The target is a DUF4265 domain-containing protein.

Target sequence: MATANGQQTSGTSRTTFEVAFDLSPEAPDWPPVAVERLWGERTAVDSELRLLNVPFFARGVAYGDLVHVRPDHDRRELVFERLNGESGHSTVRITLLDGRARRDVQDRLRAAGCSWETAAQFAALLAVDVPADGDYRALRDWLTARSGEGAIEFQESAISARHLEQVPNFPA

Starting nanobody, numbered sequentially along the chain: DVQLQASGGGSVQAGGSLRLSCVASQNIDNFISLGWYRQVPGSQRERVALIFNGMTRYAGSVEGRFTISRDNAKNSIYLQMNNLKPEDSAVYYCRASDDDVYWGQGTQVTVSS

All structures and binding effects described here were computed, and none was measured.

The first variant combined F52V in the nanobody's CDR2 with D100Q in CDR3. The starting design, which served as the template, could not be placed reliably on the target, so neither old residue had known contacts. Predicted affinity was lower. The variant had no dependable pose either, leaving the loss unexplained.

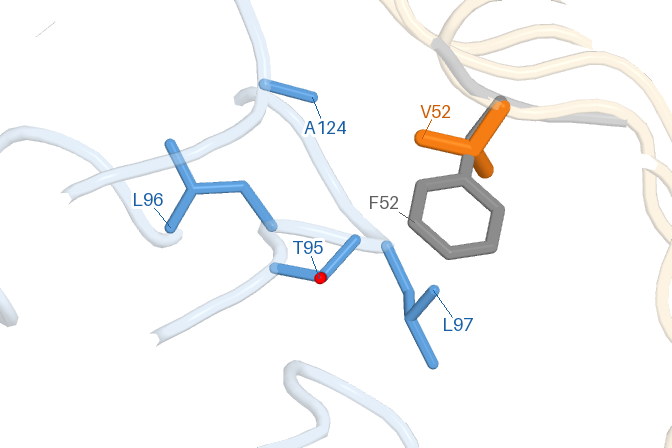
F52V near target Thr95, Leu96, Leu97 and Ala124, with the old binder overlaid on the new pose (old side chain gray, new one orange, target blue). In every panel, a dashed line is a polar contact in that particular model; the text follows the consensus of the predictions, so the two can differ.

S97F and D99T replaced two polar CDR3 residues, again without known partners. The pair was predicted to impair binding. Adding an aromatic ring and removing a negative charge left the placement uncertain.

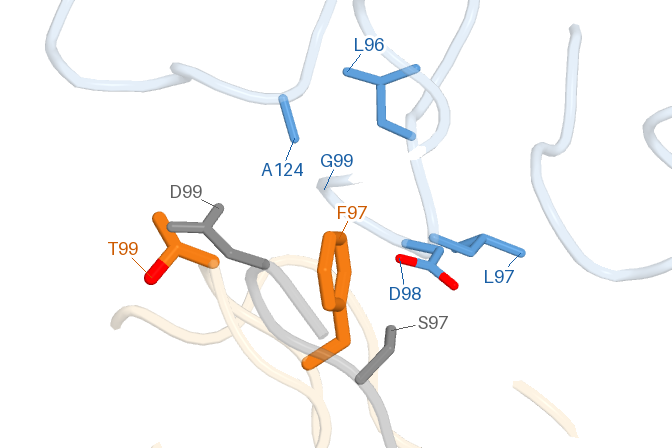
S97F and D99T with target Leu96, Leu97, Asp98, Gly99 and Ala124.

Next came G54Y in CDR2 and D98T in CDR3, at positions whose contacts were likewise unknown. This variant was a poorer predicted binder. It offered no trustworthy interface from which to infer a reason.

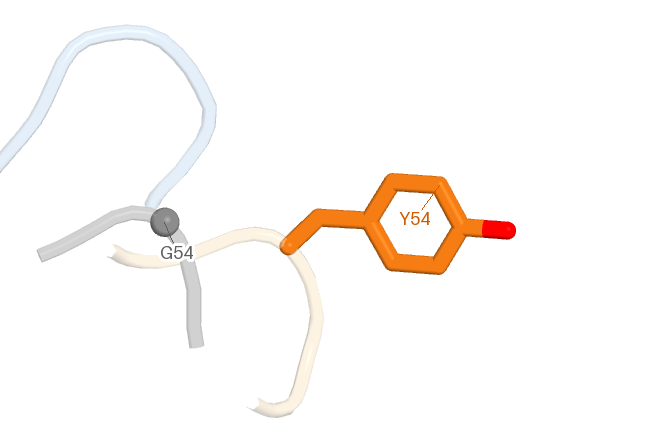
G54Y, with no target residue near enough to be drawn.

I32V shortened a CDR1 side chain, and M55Y put an aromatic residue in CDR2. Neither Ile32 nor Met55 had an established partner. Predicted binding was stronger, and the variant became the template. A defined pose emerged, with Val32 against target Ala124. Tyr55 hydrogen-bonded to target Glu26, Arg93 and Gln155 and packed against Glu26, Ala27, Trp30 and Gln155. A ring with a polar tip plausibly suited this mixed surface, although either change could have contributed.

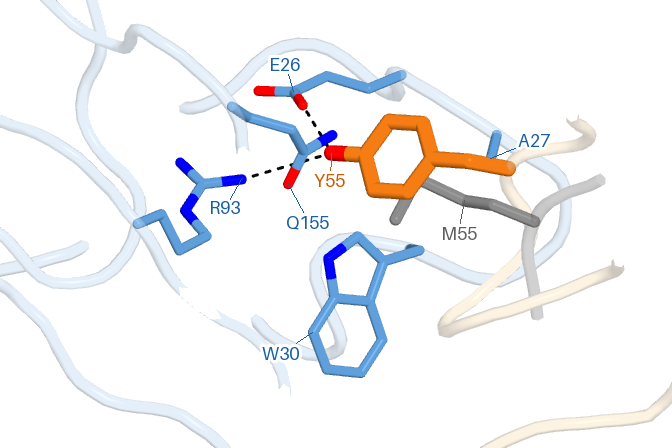
M55Y with target Glu26, Ala27, Trp30, Arg93 and Gln155.

V32R and D99F altered the valine touching target Ala124 and an aspartate whose backbone hydrogen-bonded to that of target Gly99. The variant was much less likely to bind, by the model, and lost its defined pose. A long, charged arginine may have fitted poorly beside the alanine, or phenylalanine may have disturbed CDR3.

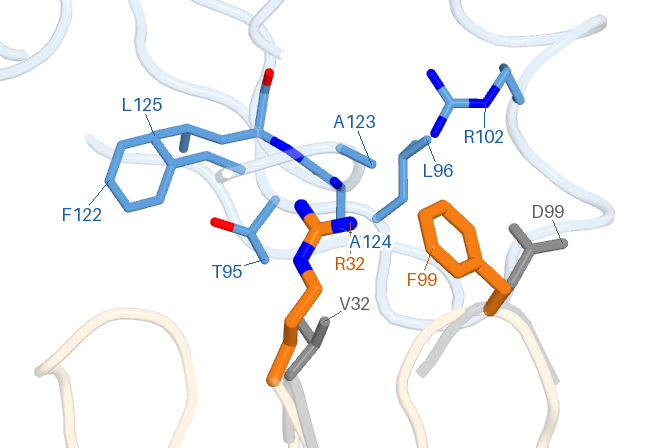
V32R and D99F overlaid on the earlier pose, with target Thr95, Arg102, Phe122, Ala124 and Leu125.

G54L enlarged a glycine that grazed target Ala27 and Pro28, while Y55F removed the hydroxyl from the tyrosine bonded to target Glu26, Arg93 and Gln155. Predicted affinity was far lower, and no reliable placement remained. This pose may have depended on the hydroxyl, or on the small size and backbone freedom of Gly54.

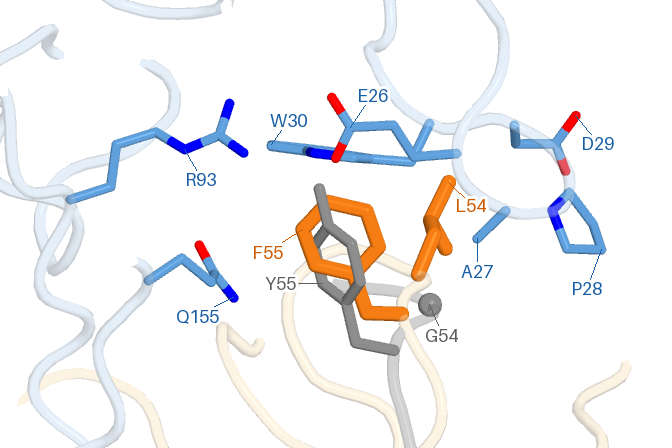
G54L and Y55F with target Glu26, Ala27, Pro28, Asp29, Trp30, Arg93 and Gln155.

F52V was then paired with Y55I. In the template, Phe52 lay across target Thr95, Glu153 and Gln155, and Tyr55 reached the patch around target Glu26 and Trp30. The changes were predicted to impair binding severely. The pose became uncertain, perhaps because two short, branched side chains could not cover the surface that the rings had covered.

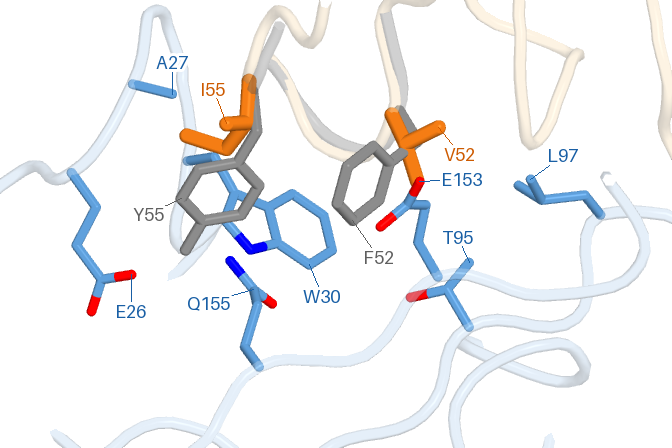
F52V and Y55I overlaid on the earlier pose, with target Glu26, Trp30, Thr95, Glu153 and Gln155.

N53G accompanied Y55L in the same loop. Asn53 had rested on target Trp30 and hydrogen-bonded to Thr95, while Tyr55 held its polar network. Predicted binding was much stronger, and both changes entered the template. The nanobody shifted, and the Gly53 backbone formed hydrogen bonds with target Trp30 and Gln155. Leu55 packed only on Gln155, but Val32 gained target Thr95, Phe122 and Leu125. Removing the asparagine side chain probably let the loop settle closer, making the tyrosine's network dispensable, though the two changes were not separated.

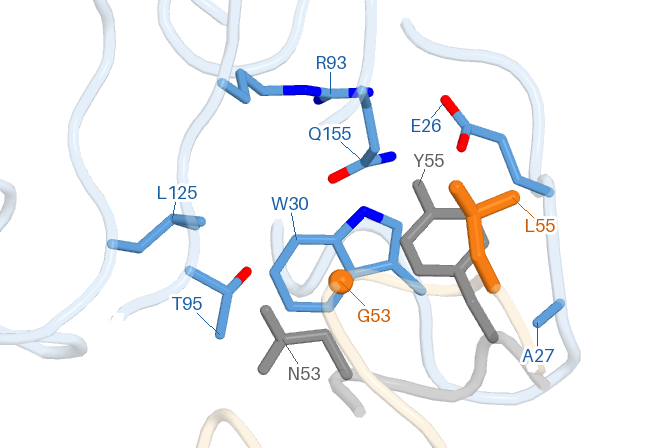
N53G and Y55L with target Glu26, Trp30, Arg93, Thr95, Leu125 and Gln155.

D98P and D99E changed adjacent CDR3 aspartates. The nanobody's Asp98 touched target Phe122 and hydrogen-bonded to the backbone of Ala123 and Ala124. Asp99 had a backbone bond to target Gly99 and a salt bridge with Arg102. The result was a poorer predicted binder. Pro98 made a backbone bond to Ala124, and Glu99 merely leaned on Ala123. Val101 also lost its contact with the target's own Asp98. Despite extra CDR1 packing, the missing salt bridge may have been costly, suggesting that side-chain length mattered as well as charge.

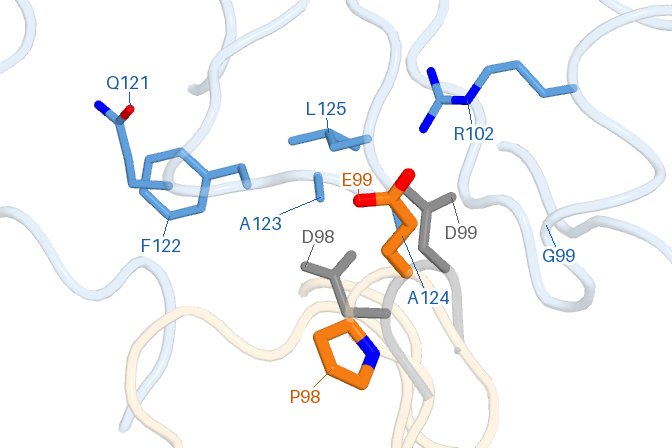
D98P and D99E with target Gly99, Arg102, Phe122, Ala123 and Ala124.

L55D and R57H replaced the leucine on target Gln155 and a CDR2 arginine that packed against target Glu153 and formed a salt bridge with it. By the model, this variant was far less likely to bind, and its position was unresolved. Histidine, shorter and mostly neutral, would be a poor substitute in that bridge, while Asp55 brought negative charge toward an acidic site.

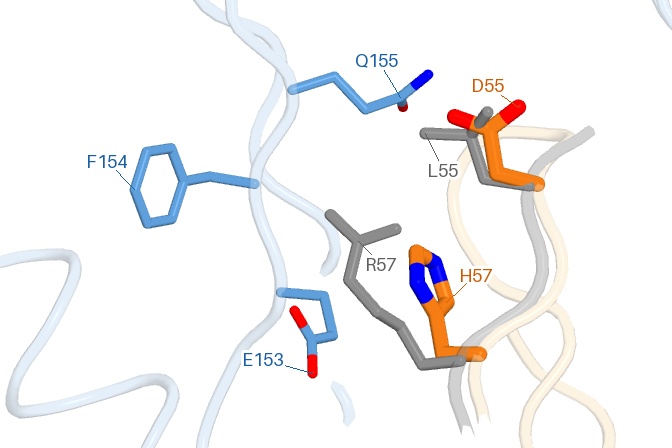
L55D and R57H overlaid on the earlier pose, with target Glu153, Phe154 and Gln155.

S33G trimmed a CDR1 serine in light contact with target Thr95 and Leu97. With it came R95K, at a CDR3 arginine hydrogen-bonded to the Leu97 backbone. Predicted affinity was lower. Both new residues kept those contacts, and Asn30 gained packing on target Gln121, but the nanobody's Asp98 lost its hold on target Phe122, Ala123 and Ala124. The cost may therefore have been indirect, through the positioning of CDR3.

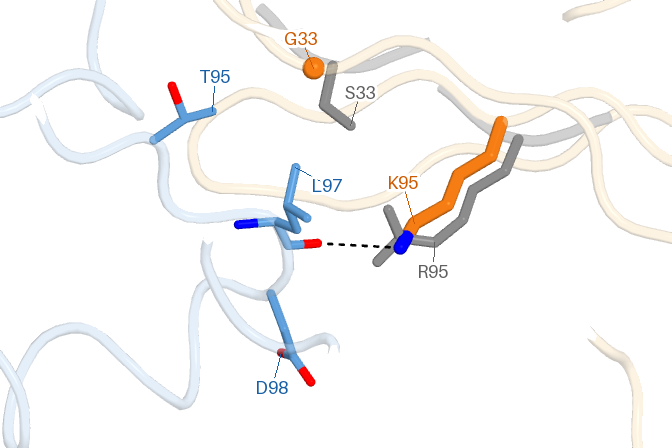
S33G and R95K with target Thr95, Leu97 and Asp98.

G53W put a large ring where the glycine backbone met target Trp30 and Gln155, and R57D reversed the charge facing target Glu153. Predicted binding was much weaker. In a shifted pose, Trp53 packed on target Trp30, Thr95, Phe122, Ala124 and Leu125 and hydrogen-bonded to Thr95, but Val32 lost Thr95, Phe122 and Leu125. The tryptophan thus seemed largely to displace existing packing, while Asp57 probably repelled the nearby Glu153.

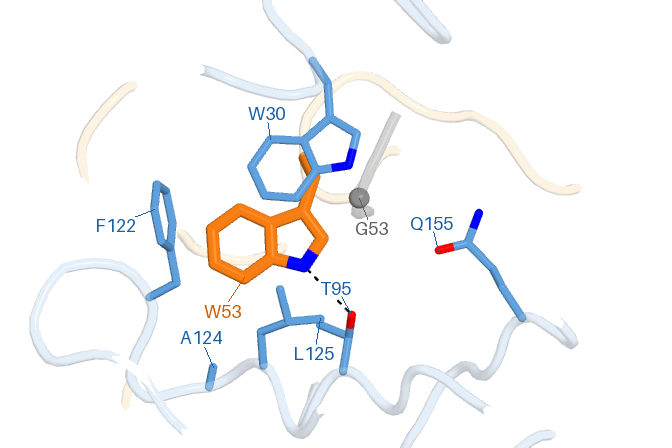
G53W with target Trp30, Thr95, Phe122, Ala124, Leu125 and Gln155.

S33I enlarged the serine that brushed target Thr95 and Leu97, and V101R replaced the CDR3 valine resting on target Asp98. Together they were predicted to impair binding greatly. Ile33 packed on target Thr95, Leu97 and Ala124, but Arg101 found no stable partner, even with an acidic residue available. Val32 lost Thr95, and framework Arg47 lost its salt bridge with target Glu153. The added bulk may have disturbed a fit that was already close.

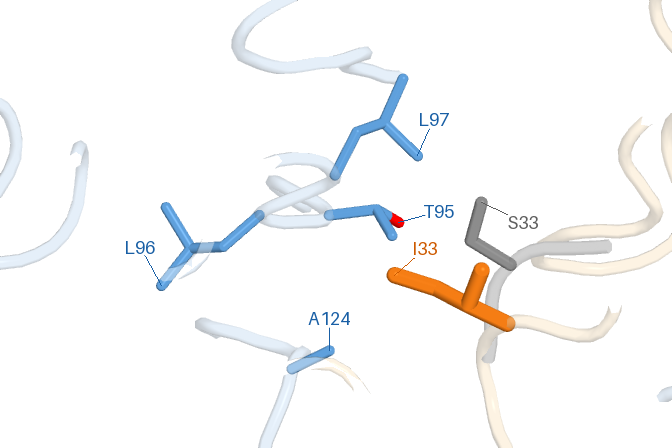
S33I with target Thr95, Leu96, Leu97 and Ala124.

L55M and R57K were conservative changes to the residues on target Gln155 and Glu153, respectively. Predicted affinity was higher, and this variant became the template. Met55 still packed on Gln155, while Lys57 kept the packing and salt bridge at Glu153 and added a hydrogen bond to target Ser147. That bond may have outweighed the loss of contacts between Val32 and target Leu125, and between the nanobody's Asp98 and target Phe122 and Ala123. The methionine's share remained unknown.

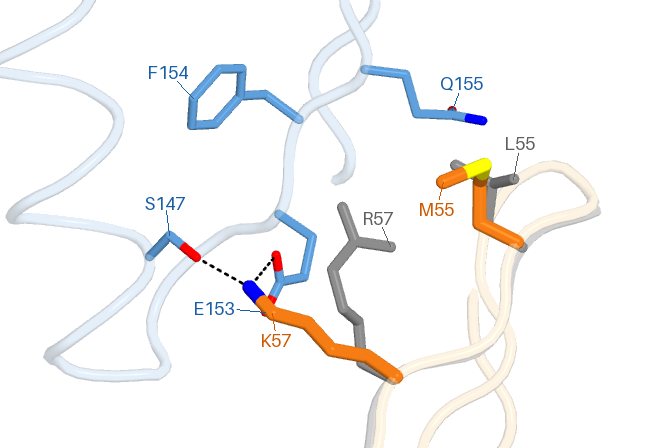
L55M and R57K with target Ser147, Glu153, Phe154 and Gln155.

L50Y and R95P altered a CDR2 leucine packed on target Leu97 and Glu153 and the arginine bonded to the Leu97 backbone. The variant was a far poorer predicted binder, with no dependable pose. Tyrosine may have crowded the interface, while proline could not donate the hydrogen bond and may have distorted the base of CDR3.

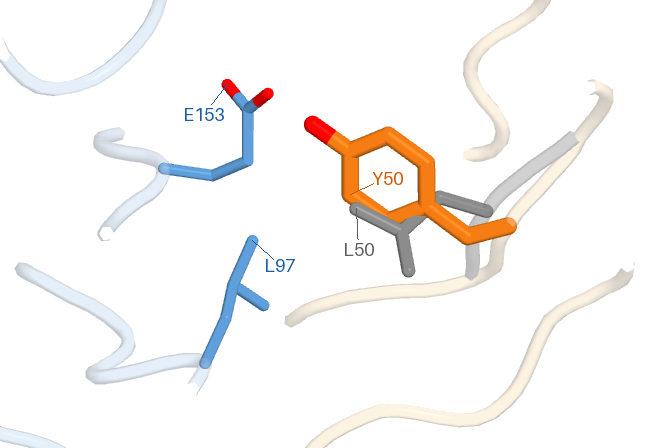
L50Y overlaid on the earlier pose, with target Leu97 and Glu153.

The best design was the template carrying I32V, N53G and R57K, with position 55 restored to methionine. It had a confidently modelled interface and much stronger predicted binding than the start.

Final sequence: DVQLQASGGGSVQAGGSLRLSCVASQNIDNFVSLGWYRQVPGSQRERVALIFGGMTKYAGSVEGRFTISRDNAKNSIYLQMNNLKPEDSAVYYCRASDDDVYWGQGTQVTVSS

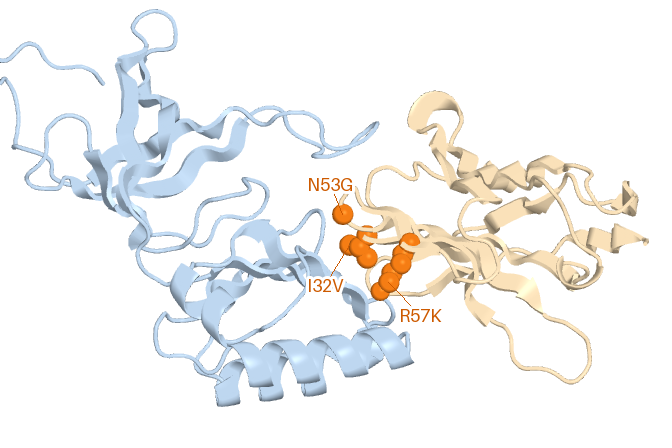
The final complex, with the target pale blue, the binder pale orange and side chains differing from the start as orange spheres.

For this target, the predictions favored close packing on its strands, supported by well-placed charges. In the nanobody, that meant a small hydrophobic Val32 against target Thr95, Phe122 and Ala124, with Leu50 on Leu97 and Glu153 and aromatic Phe52 across Thr95, Glu153 and Gln155. Gly53 offered its backbone to target Trp30 and Gln155, and a flexible, nonpolar residue at 55 covered Gln155. Positive side chains at 47 and 57 paired with target Glu153, with Lys57 also reaching Ser147. In CDR3, Arg95 held the target's Leu97 backbone, Asp99 paired with its Arg102, and Val101 rested on its Asp98.

The predictions disfavored variants with acidic residues at 55 or 57, added bulk at 32, 33, 50, 53 or 54, proline at 95 or 98, or valine in place of Phe52. Because the changes came in pairs, each warning is tentative for any single position.